# Designing a minibinder against a Paenibacillus DUF4145 domain-containing protein

Target sequence: MDQAFKAFEATISHIHEKICGSNYTGTTRLQLSSMIDRMSKRNMIDQEKQSRYHKLRNIRNMNAHPSFQT

Starting binder, 94 residues: NPEKKARAAKQIVKLLKKVLDILVDVMEIDLDPEEEEEKRREMQRAFRKIFRLMKSQPDVSEREKRKLRRMERMVTSEEMLRRLFRQAREAAQQ

Modelled complex:
């Protein structure tokens, strides 16, 4: 498959869902950037680490997807 | 046992941070092939620990254990990790 990052993202989302429960409606897996934001709000990730991890957005997008930058 | 469940969840979060750190390192550091292979092995070990902890939880059905084993095989696959790291390095070049 040529979408290795999407498989990685789906795996991380599943792991996060199982340890934290559903992140909202539970009908859609969160993208990595949304998961990082939610973990930071729950104090699972420091704000300094949050900024660092958001660099991973570049892998998914190749071009920016502005709705996931915050 | 809620206390044991909470400790496992904290350990899984620590390991997720490790996995994310590894992928960011691949984007930021100009690794030679041997260093990159070591990062792949580190990620494999971290994922194996995560999935071991998840499968050992008392409320995990047999169907969920089978799903976890498939996901573990996928994300620890040498081919998948090589493709993932290639995508990370290509994204860093942009």
């Amino acid at each position: 498959m040529d979408q290795a990052f999407k498989a990685f993202e789906a795996t991380i989302s599943h792991i996060h869902e199982k340890i934290c429960g559903s992140n909202y409606t539970g009908t859609t897996r969160l993208q990595l950037s949304s998961m990082i934001d939610r973990m930071s709000k729950r104090n699972m990730i420091d704000q300094e680490k949050q900024s660092r991890y958001h660099k991973l957005r570049n892998i998914r997008n190749m071009n920016a997807h502005p709705s996931f930058q915050t | 046992n809620p206390e044991k469940k909470a400790r496992a969840a904290k350990q899984i979060v620590k390991l997720l941070k490790k996995v994310l750190d590894i992928l960011v390192d691949v984007m930021e550091i100009d690794l030679d092939p041997e260093e990159e292979e070591e990062k792949r092995r580190e990620m494999q070990r971290a994922f194996r620990k995560i999935f071991r902890l998840m499968k050992s939880q008392p409320d995990v059905s047999e169907r969920e254990k089978r799903k976890l084993r498939r996901m573990e095989r996928m994300v620890t696959s040498e081919e998948m990790l090589r493709r993932l790291f290639r995508q990370a390095r290509e994204a860093a070049q942009q």

The site is largely helical. Target F5, F8, I12, I15, L56 and I59 form a hydrophobic surface, bordered by target M44, I45 and Y53 and the positively charged K49, R52 and K55. The binder lays its first helix across this surface, with three more helices contributing contacts. All structures and mutation effects here are inferred from a predictive model, not measured.

## Helix 1 and the target's hydrophobic face

The first design changes binder L to I at position 16, and the prediction places it level with the running best, the starting sequence. Isoleucine keeps target I15 and trades target I12 for H16 and M39, apparently an even exchange.

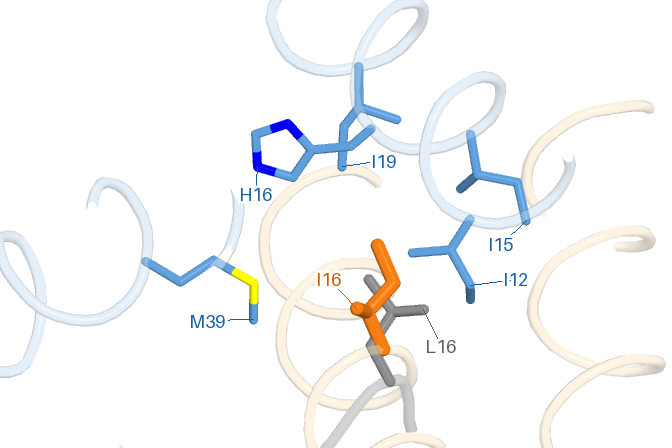
L to I at position 16 near target I12, I15, H16 and M39, with the old side chain gray, the new one orange and target residues blue. Throughout, dashed lines are the polar contacts of just the one model drawn; the discussion ignores those that don't recur across predictions.

With V to A at position 24, predicted affinity is retained. Valine touches target R52, Y53 and L56, while alanine reaches only R52, so the extra contacts seem dispensable.

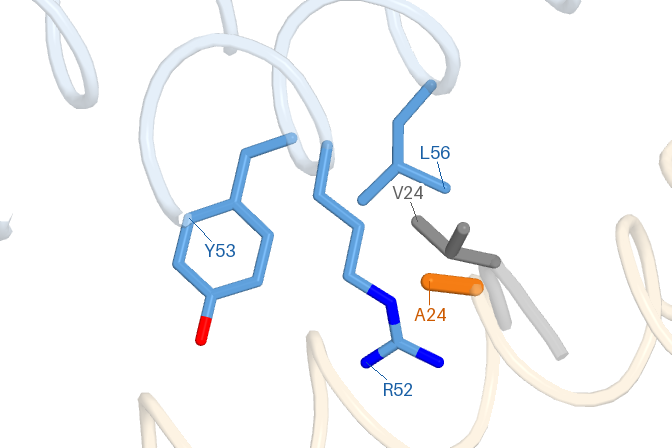
V to A at position 24, with target R52, Y53 and L56.

K to L at position 17 yields a binder expected to grip the target more firmly. Lysine hydrogen-bonds to the backbone of target M44 and touches I45, whereas leucine nestles among target M39, I45 and Y53. A nonpolar side chain probably suits this greasy patch better than a charged one. This design becomes the running best.

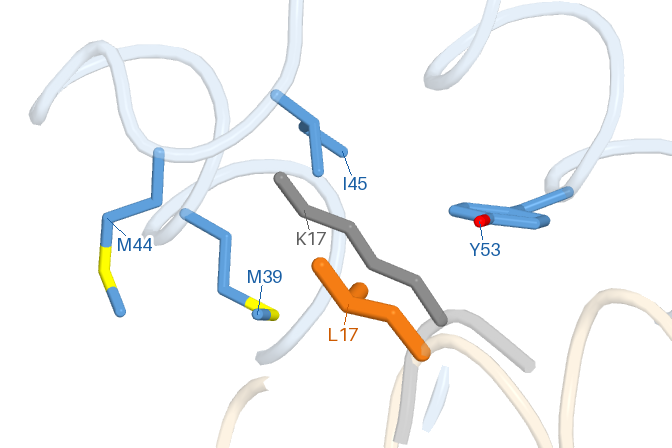
K to L at position 17, with target M39, M44, I45 and Y53.

Introducing L to F at positions 16 and 23, V to D at position 24 and R to K at position 83 sharply decreases predicted affinity. No reliable binding arrangement emerges, so contacts cannot identify the cause. Crowding around target F5, F8 and L56, or a charge beside L56, could contribute.

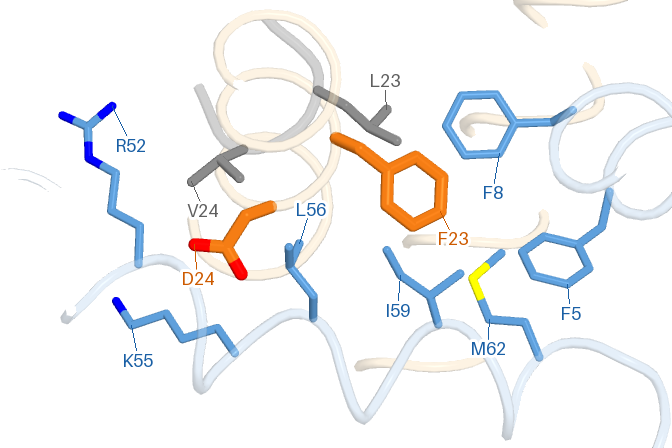
L to F at position 23 and V to D at position 24, with target F5, F8, R52, L56 and I59.

## The flanks of the interface and helix 4

The model estimates that M to G at position 71 leaves binding about the same. Glycine gives up methionine's contacts with target T11 and H14, suggesting that this helix 3 side chain adds little.

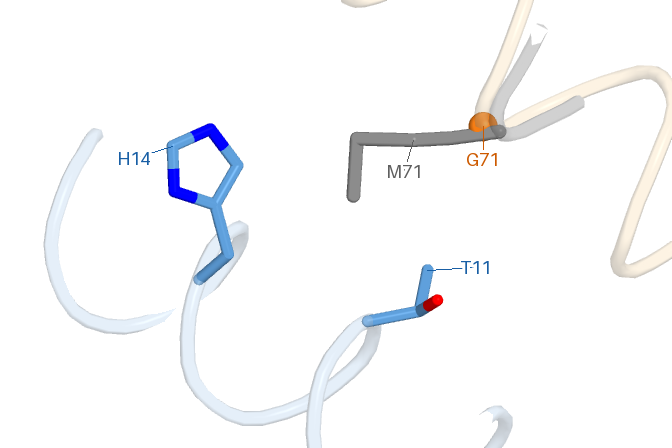
M to G at position 71, with target T11 and H14.

L to P at position 17 is computed to be level with the running best. Although proline usually strains a helix, it keeps leucine's contacts with target M39, I45 and Y53, consistent with a preference for nonpolar cover here. Leucine stays.

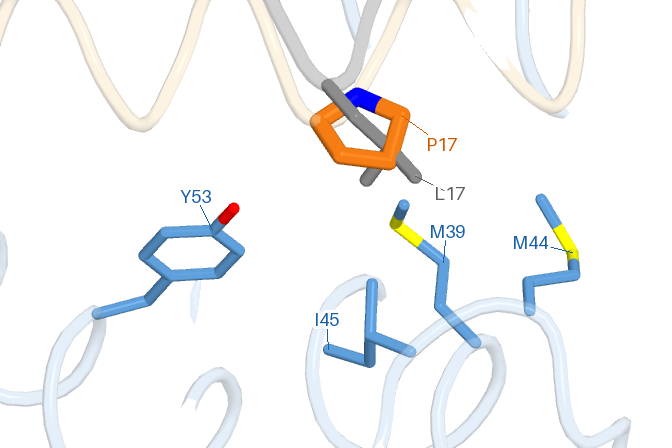
L to P at position 17, with target M39, I45 and Y53.

With A to Y at position 9, M to Q at position 27, L to Y at position 84 and Q to W at position 87, predicted affinity diminishes. The binder shifts as the new rings find contacts, W87 among target F5, F8 and M62. Binder Q27 loses methionine's hold on target K55, L56 and I59. No single mutation can be blamed.

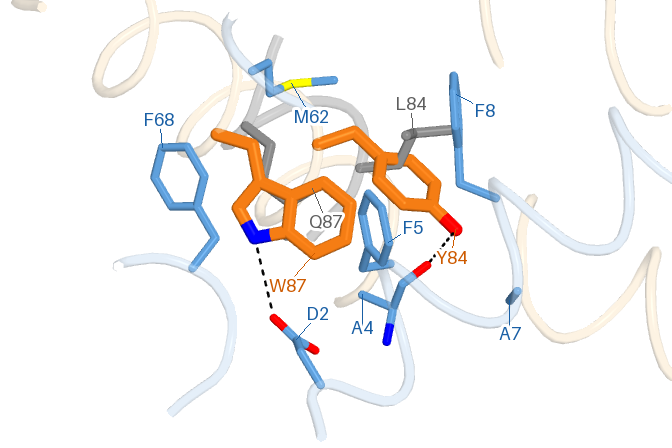
Q to W at position 87 and L to Y at position 84, with target A4, F5, F8 and M62.

F to I at position 51 with A to S at position 91 yields an expected grip about as firm as before. Isoleucine lets go of target T11 and I15, while serine keeps target N58 and I59 but not M62. These losses appear tolerable.

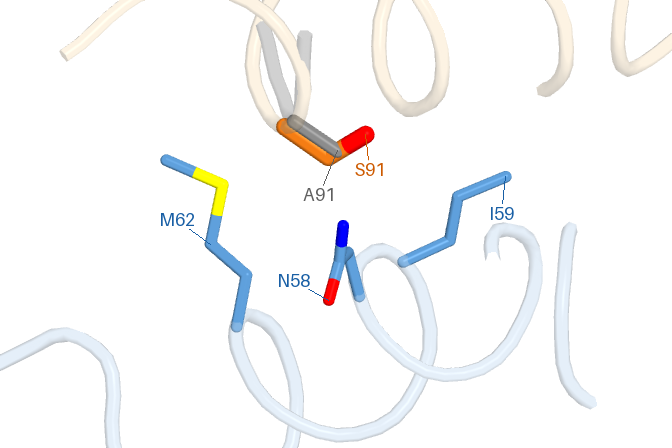
A to S at position 91, with target N58, I59 and M62.

Introducing L to Y at position 84 alone greatly decreases predicted affinity. Tyrosine keeps target A4, F5 and F8 and adds I59, but binder L20 loses target F8 and binder L23 loses target I59. The larger, more polar ring probably disrupts its neighbours' fit.

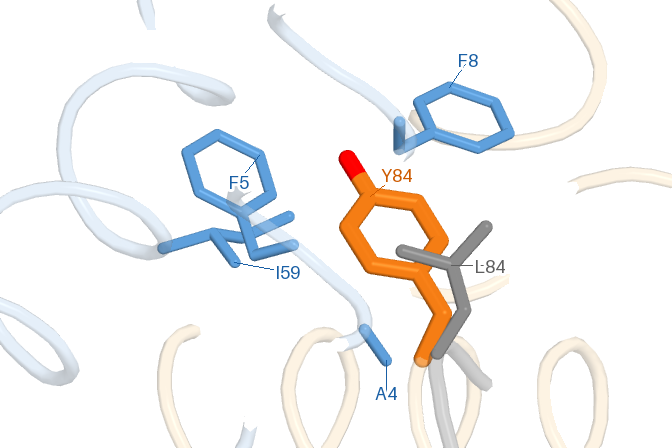
L to Y at position 84, with target A4, F5, F8 and I59.

The model estimates that A to V at position 88 with A to L at position 91 diminishes binding. Both keep their partners around target I59, yet binder L20 loses target F8 and L56, and binder L23 loses target I59. Added bulk on helix 4 may prop helix 1 away.

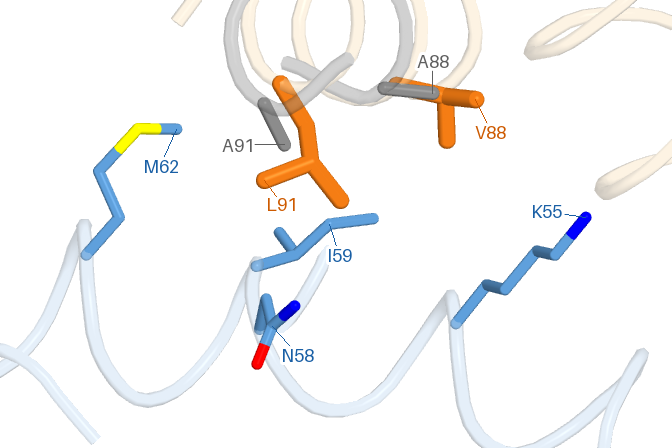
A to L at position 91 and A to V at position 88, with target N58, I59 and M62.

L to W at position 20 with L to F at position 84 is predicted to fall far below the running best. Tryptophan leaves target F8 and reaches target M35, I36 and M39, while phenylalanine loses target A4. Binder V19 and L23 also lose target F8, suggesting an overfilled core.

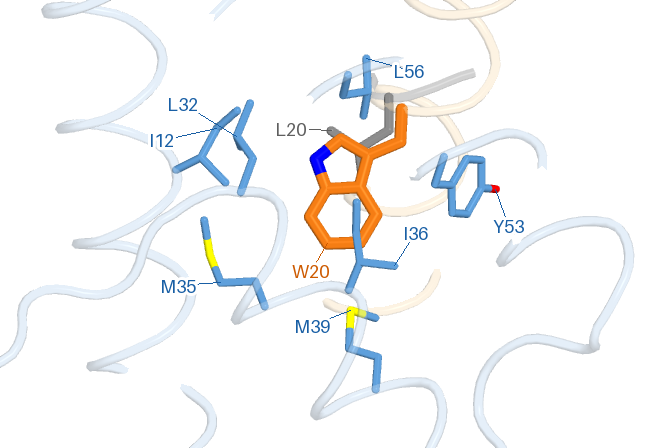
L to W at position 20, with target M35, I36, M39, Y53 and L56.

## Outer positions and the ends of the site

With L to N at position 15 and V to A at position 60, predicted affinity improves. Neither position holds a steady target contact before or after, so the contacts do not explain the gain. Both mutations enter the running best.

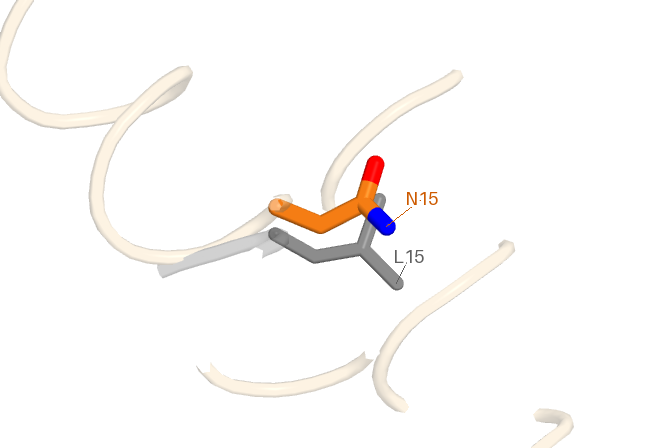
L to N at position 15, with no target residue close enough to draw.

V to D at position 24, E to D at position 64, Q to W at position 87 and A to F at position 88 yield a weaker expected grip. Both rings reach target F5 and M62, and the binder shifts. Binder D24 trades target R52, Y53 and L56 for H54 and N58, while binder D64 keeps a salt bridge to target K18 but loses the hydrogen bond to H14. The new contacts apparently fail to repay the displacement.

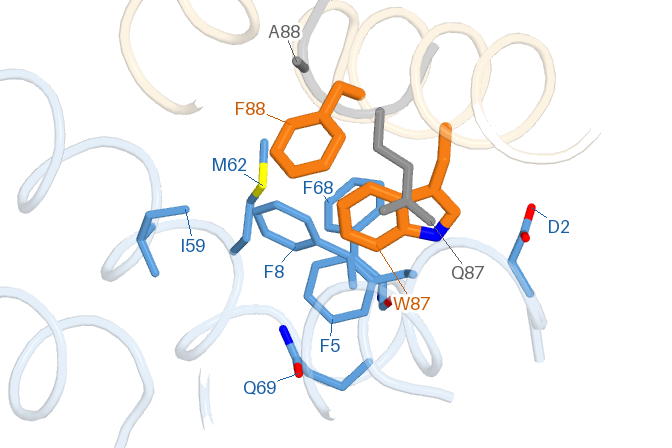
Q to W at position 87 and A to F at position 88, with target F5, F8, I59 and M62.

Introducing M to F at position 80 leaves predicted affinity essentially unchanged. The ring retains target A4 and F8 and drops A7, so this spot seems to accept either hydrophobic shape.

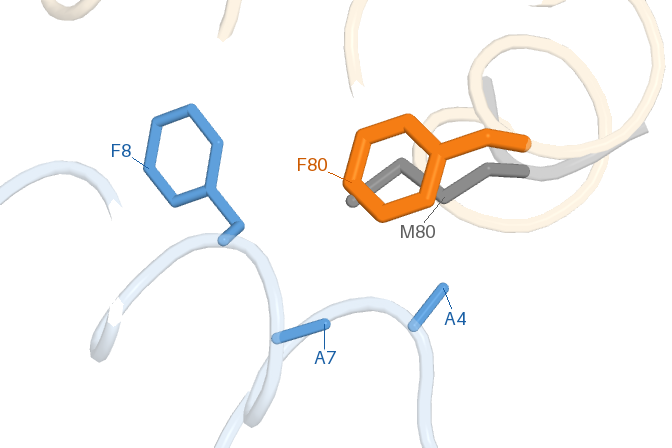
M to F at position 80, with target A4, A7 and F8.

The model estimates that I to Y at position 12 with M to F at position 71 diminishes binding. Tyrosine leaves target I19 for H14 and K18, and phenylalanine trades target H14 for A10. The binder shifts, pulling its L17 off target I45 and Y53, a plausible source of the loss.

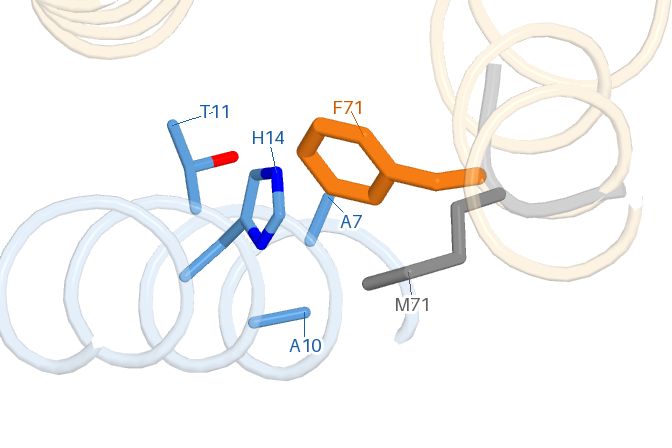
M to F at position 71, with target A10, T11 and H14.

## Helix 1 and the target's polar rim

L to A at position 17, D to E at position 21, E to Q at position 90 and A to L at position 91 together rank far below the running best in predicted binding. Alanine only grazes target I45 and Y53, and binder E21 pairs with target K49 instead of R52. Binder L23 again loses target I59. Any of these could matter.

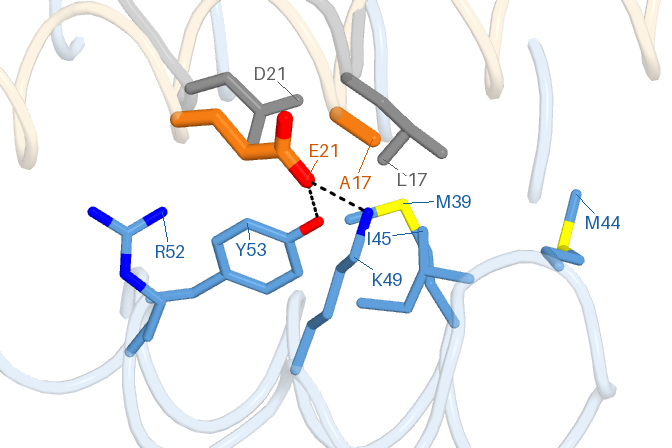
D to E at position 21 and L to A at position 17, with target I45, K49, R52 and Y53.

With E to A at position 3, A to K at position 9, V to L at position 13 and M to Y at position 27, predicted affinity improves. Binder A3 stays clear of the target, binder K9 gains target I19, and binder L13 keeps target I19 and M44. Tyrosine gives up target L56 and I59 but lies against K55 and hydrogen-bonds to N58, chemistry suited to a polar rim. The credit cannot be divided, and all four enter the running best.

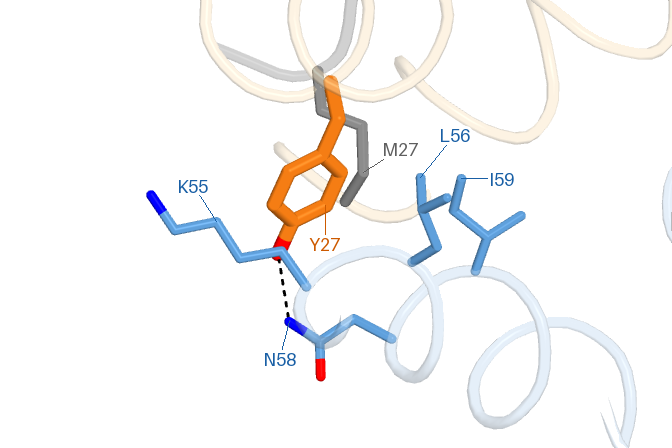
M to Y at position 27, with target K55, L56, N58 and I59.

K to R at position 10 with M to F at position 80 yields an expected grip about as firm as before. Position 10 remains out of contact, and phenylalanine keeps target F8 while swapping A7 for A4, again an apparently even trade.

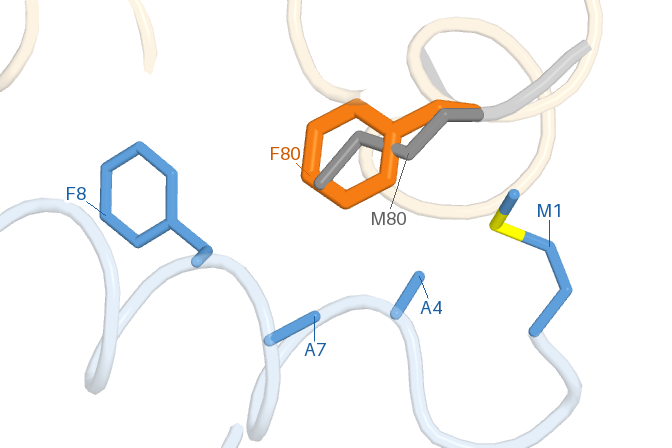
M to F at position 80, with target A4, A7 and F8.

Introducing D to E at position 21, E to Y at position 28, I to M at position 50 and Q to R at position 57 sharply decreases predicted affinity. Position 21 loses its salt bridge to target R52, and position 28 loses those to target R52 and K55. Binder M50 keeps target I15, but binder R57 puts a positive charge near target K18. Poorer charge matching is a likely cause.

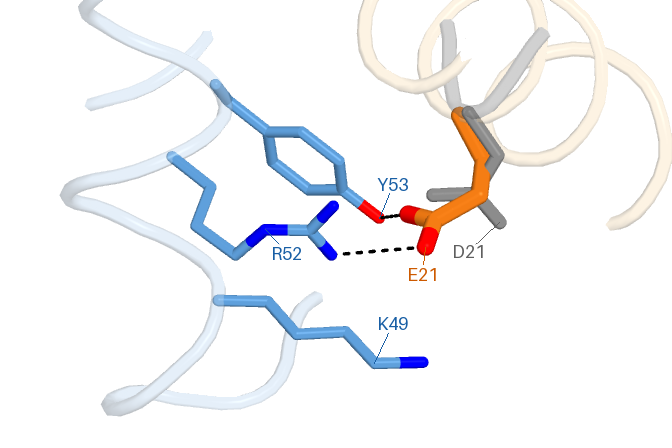
D to E at position 21, with target K49, R52 and Y53.

## What the target wants

The best design overall carries A3, K9, L13, N15, L17, Y27 and A60. It is predicted to bind far better than the start, with a confidently modelled interface.

Final sequence: NPAKKARAKKQILKNLLKVLDILVDVYEIDLDPEEEEEKRREMQRAFRKIFRLMKSQPDASEREKRKLRRMERMVTSEEMLRRLFRQAREAAQQ

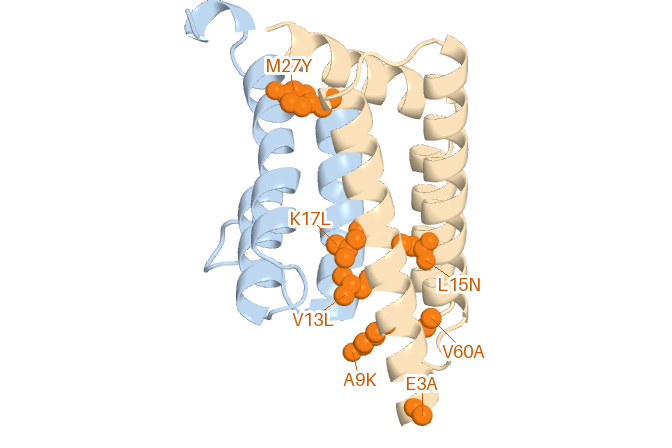
The final complex, with the target pale blue, the binder pale orange and side chains that differ from the start as orange spheres.

The predictions favor a closely fitted aliphatic core, with binder L20, L23 and L84 meeting target F8 and its neighbours, and small residues at binder positions 88 and 91 beside target I59. Binder position 17 prefers a nonpolar side chain that covers target I45 and Y53. Along the rim, the favored design keeps acidic D21, D25 and E28 facing target R52 and K55, with binder Y27 reaching target N58, although none of these is tested alone.

Binder positions 16, 24, 51, 71 and 80 each tolerate a substitution without predicted gain. The clearest thing to avoid is tyrosine at position 84. On evidence from combined mutations only, the predictions also disfavor aromatic rings at binder positions 12, 20, 23, 87 and 88, leucine at 91, aspartate at 24 and changes that break the salt bridges to target R52.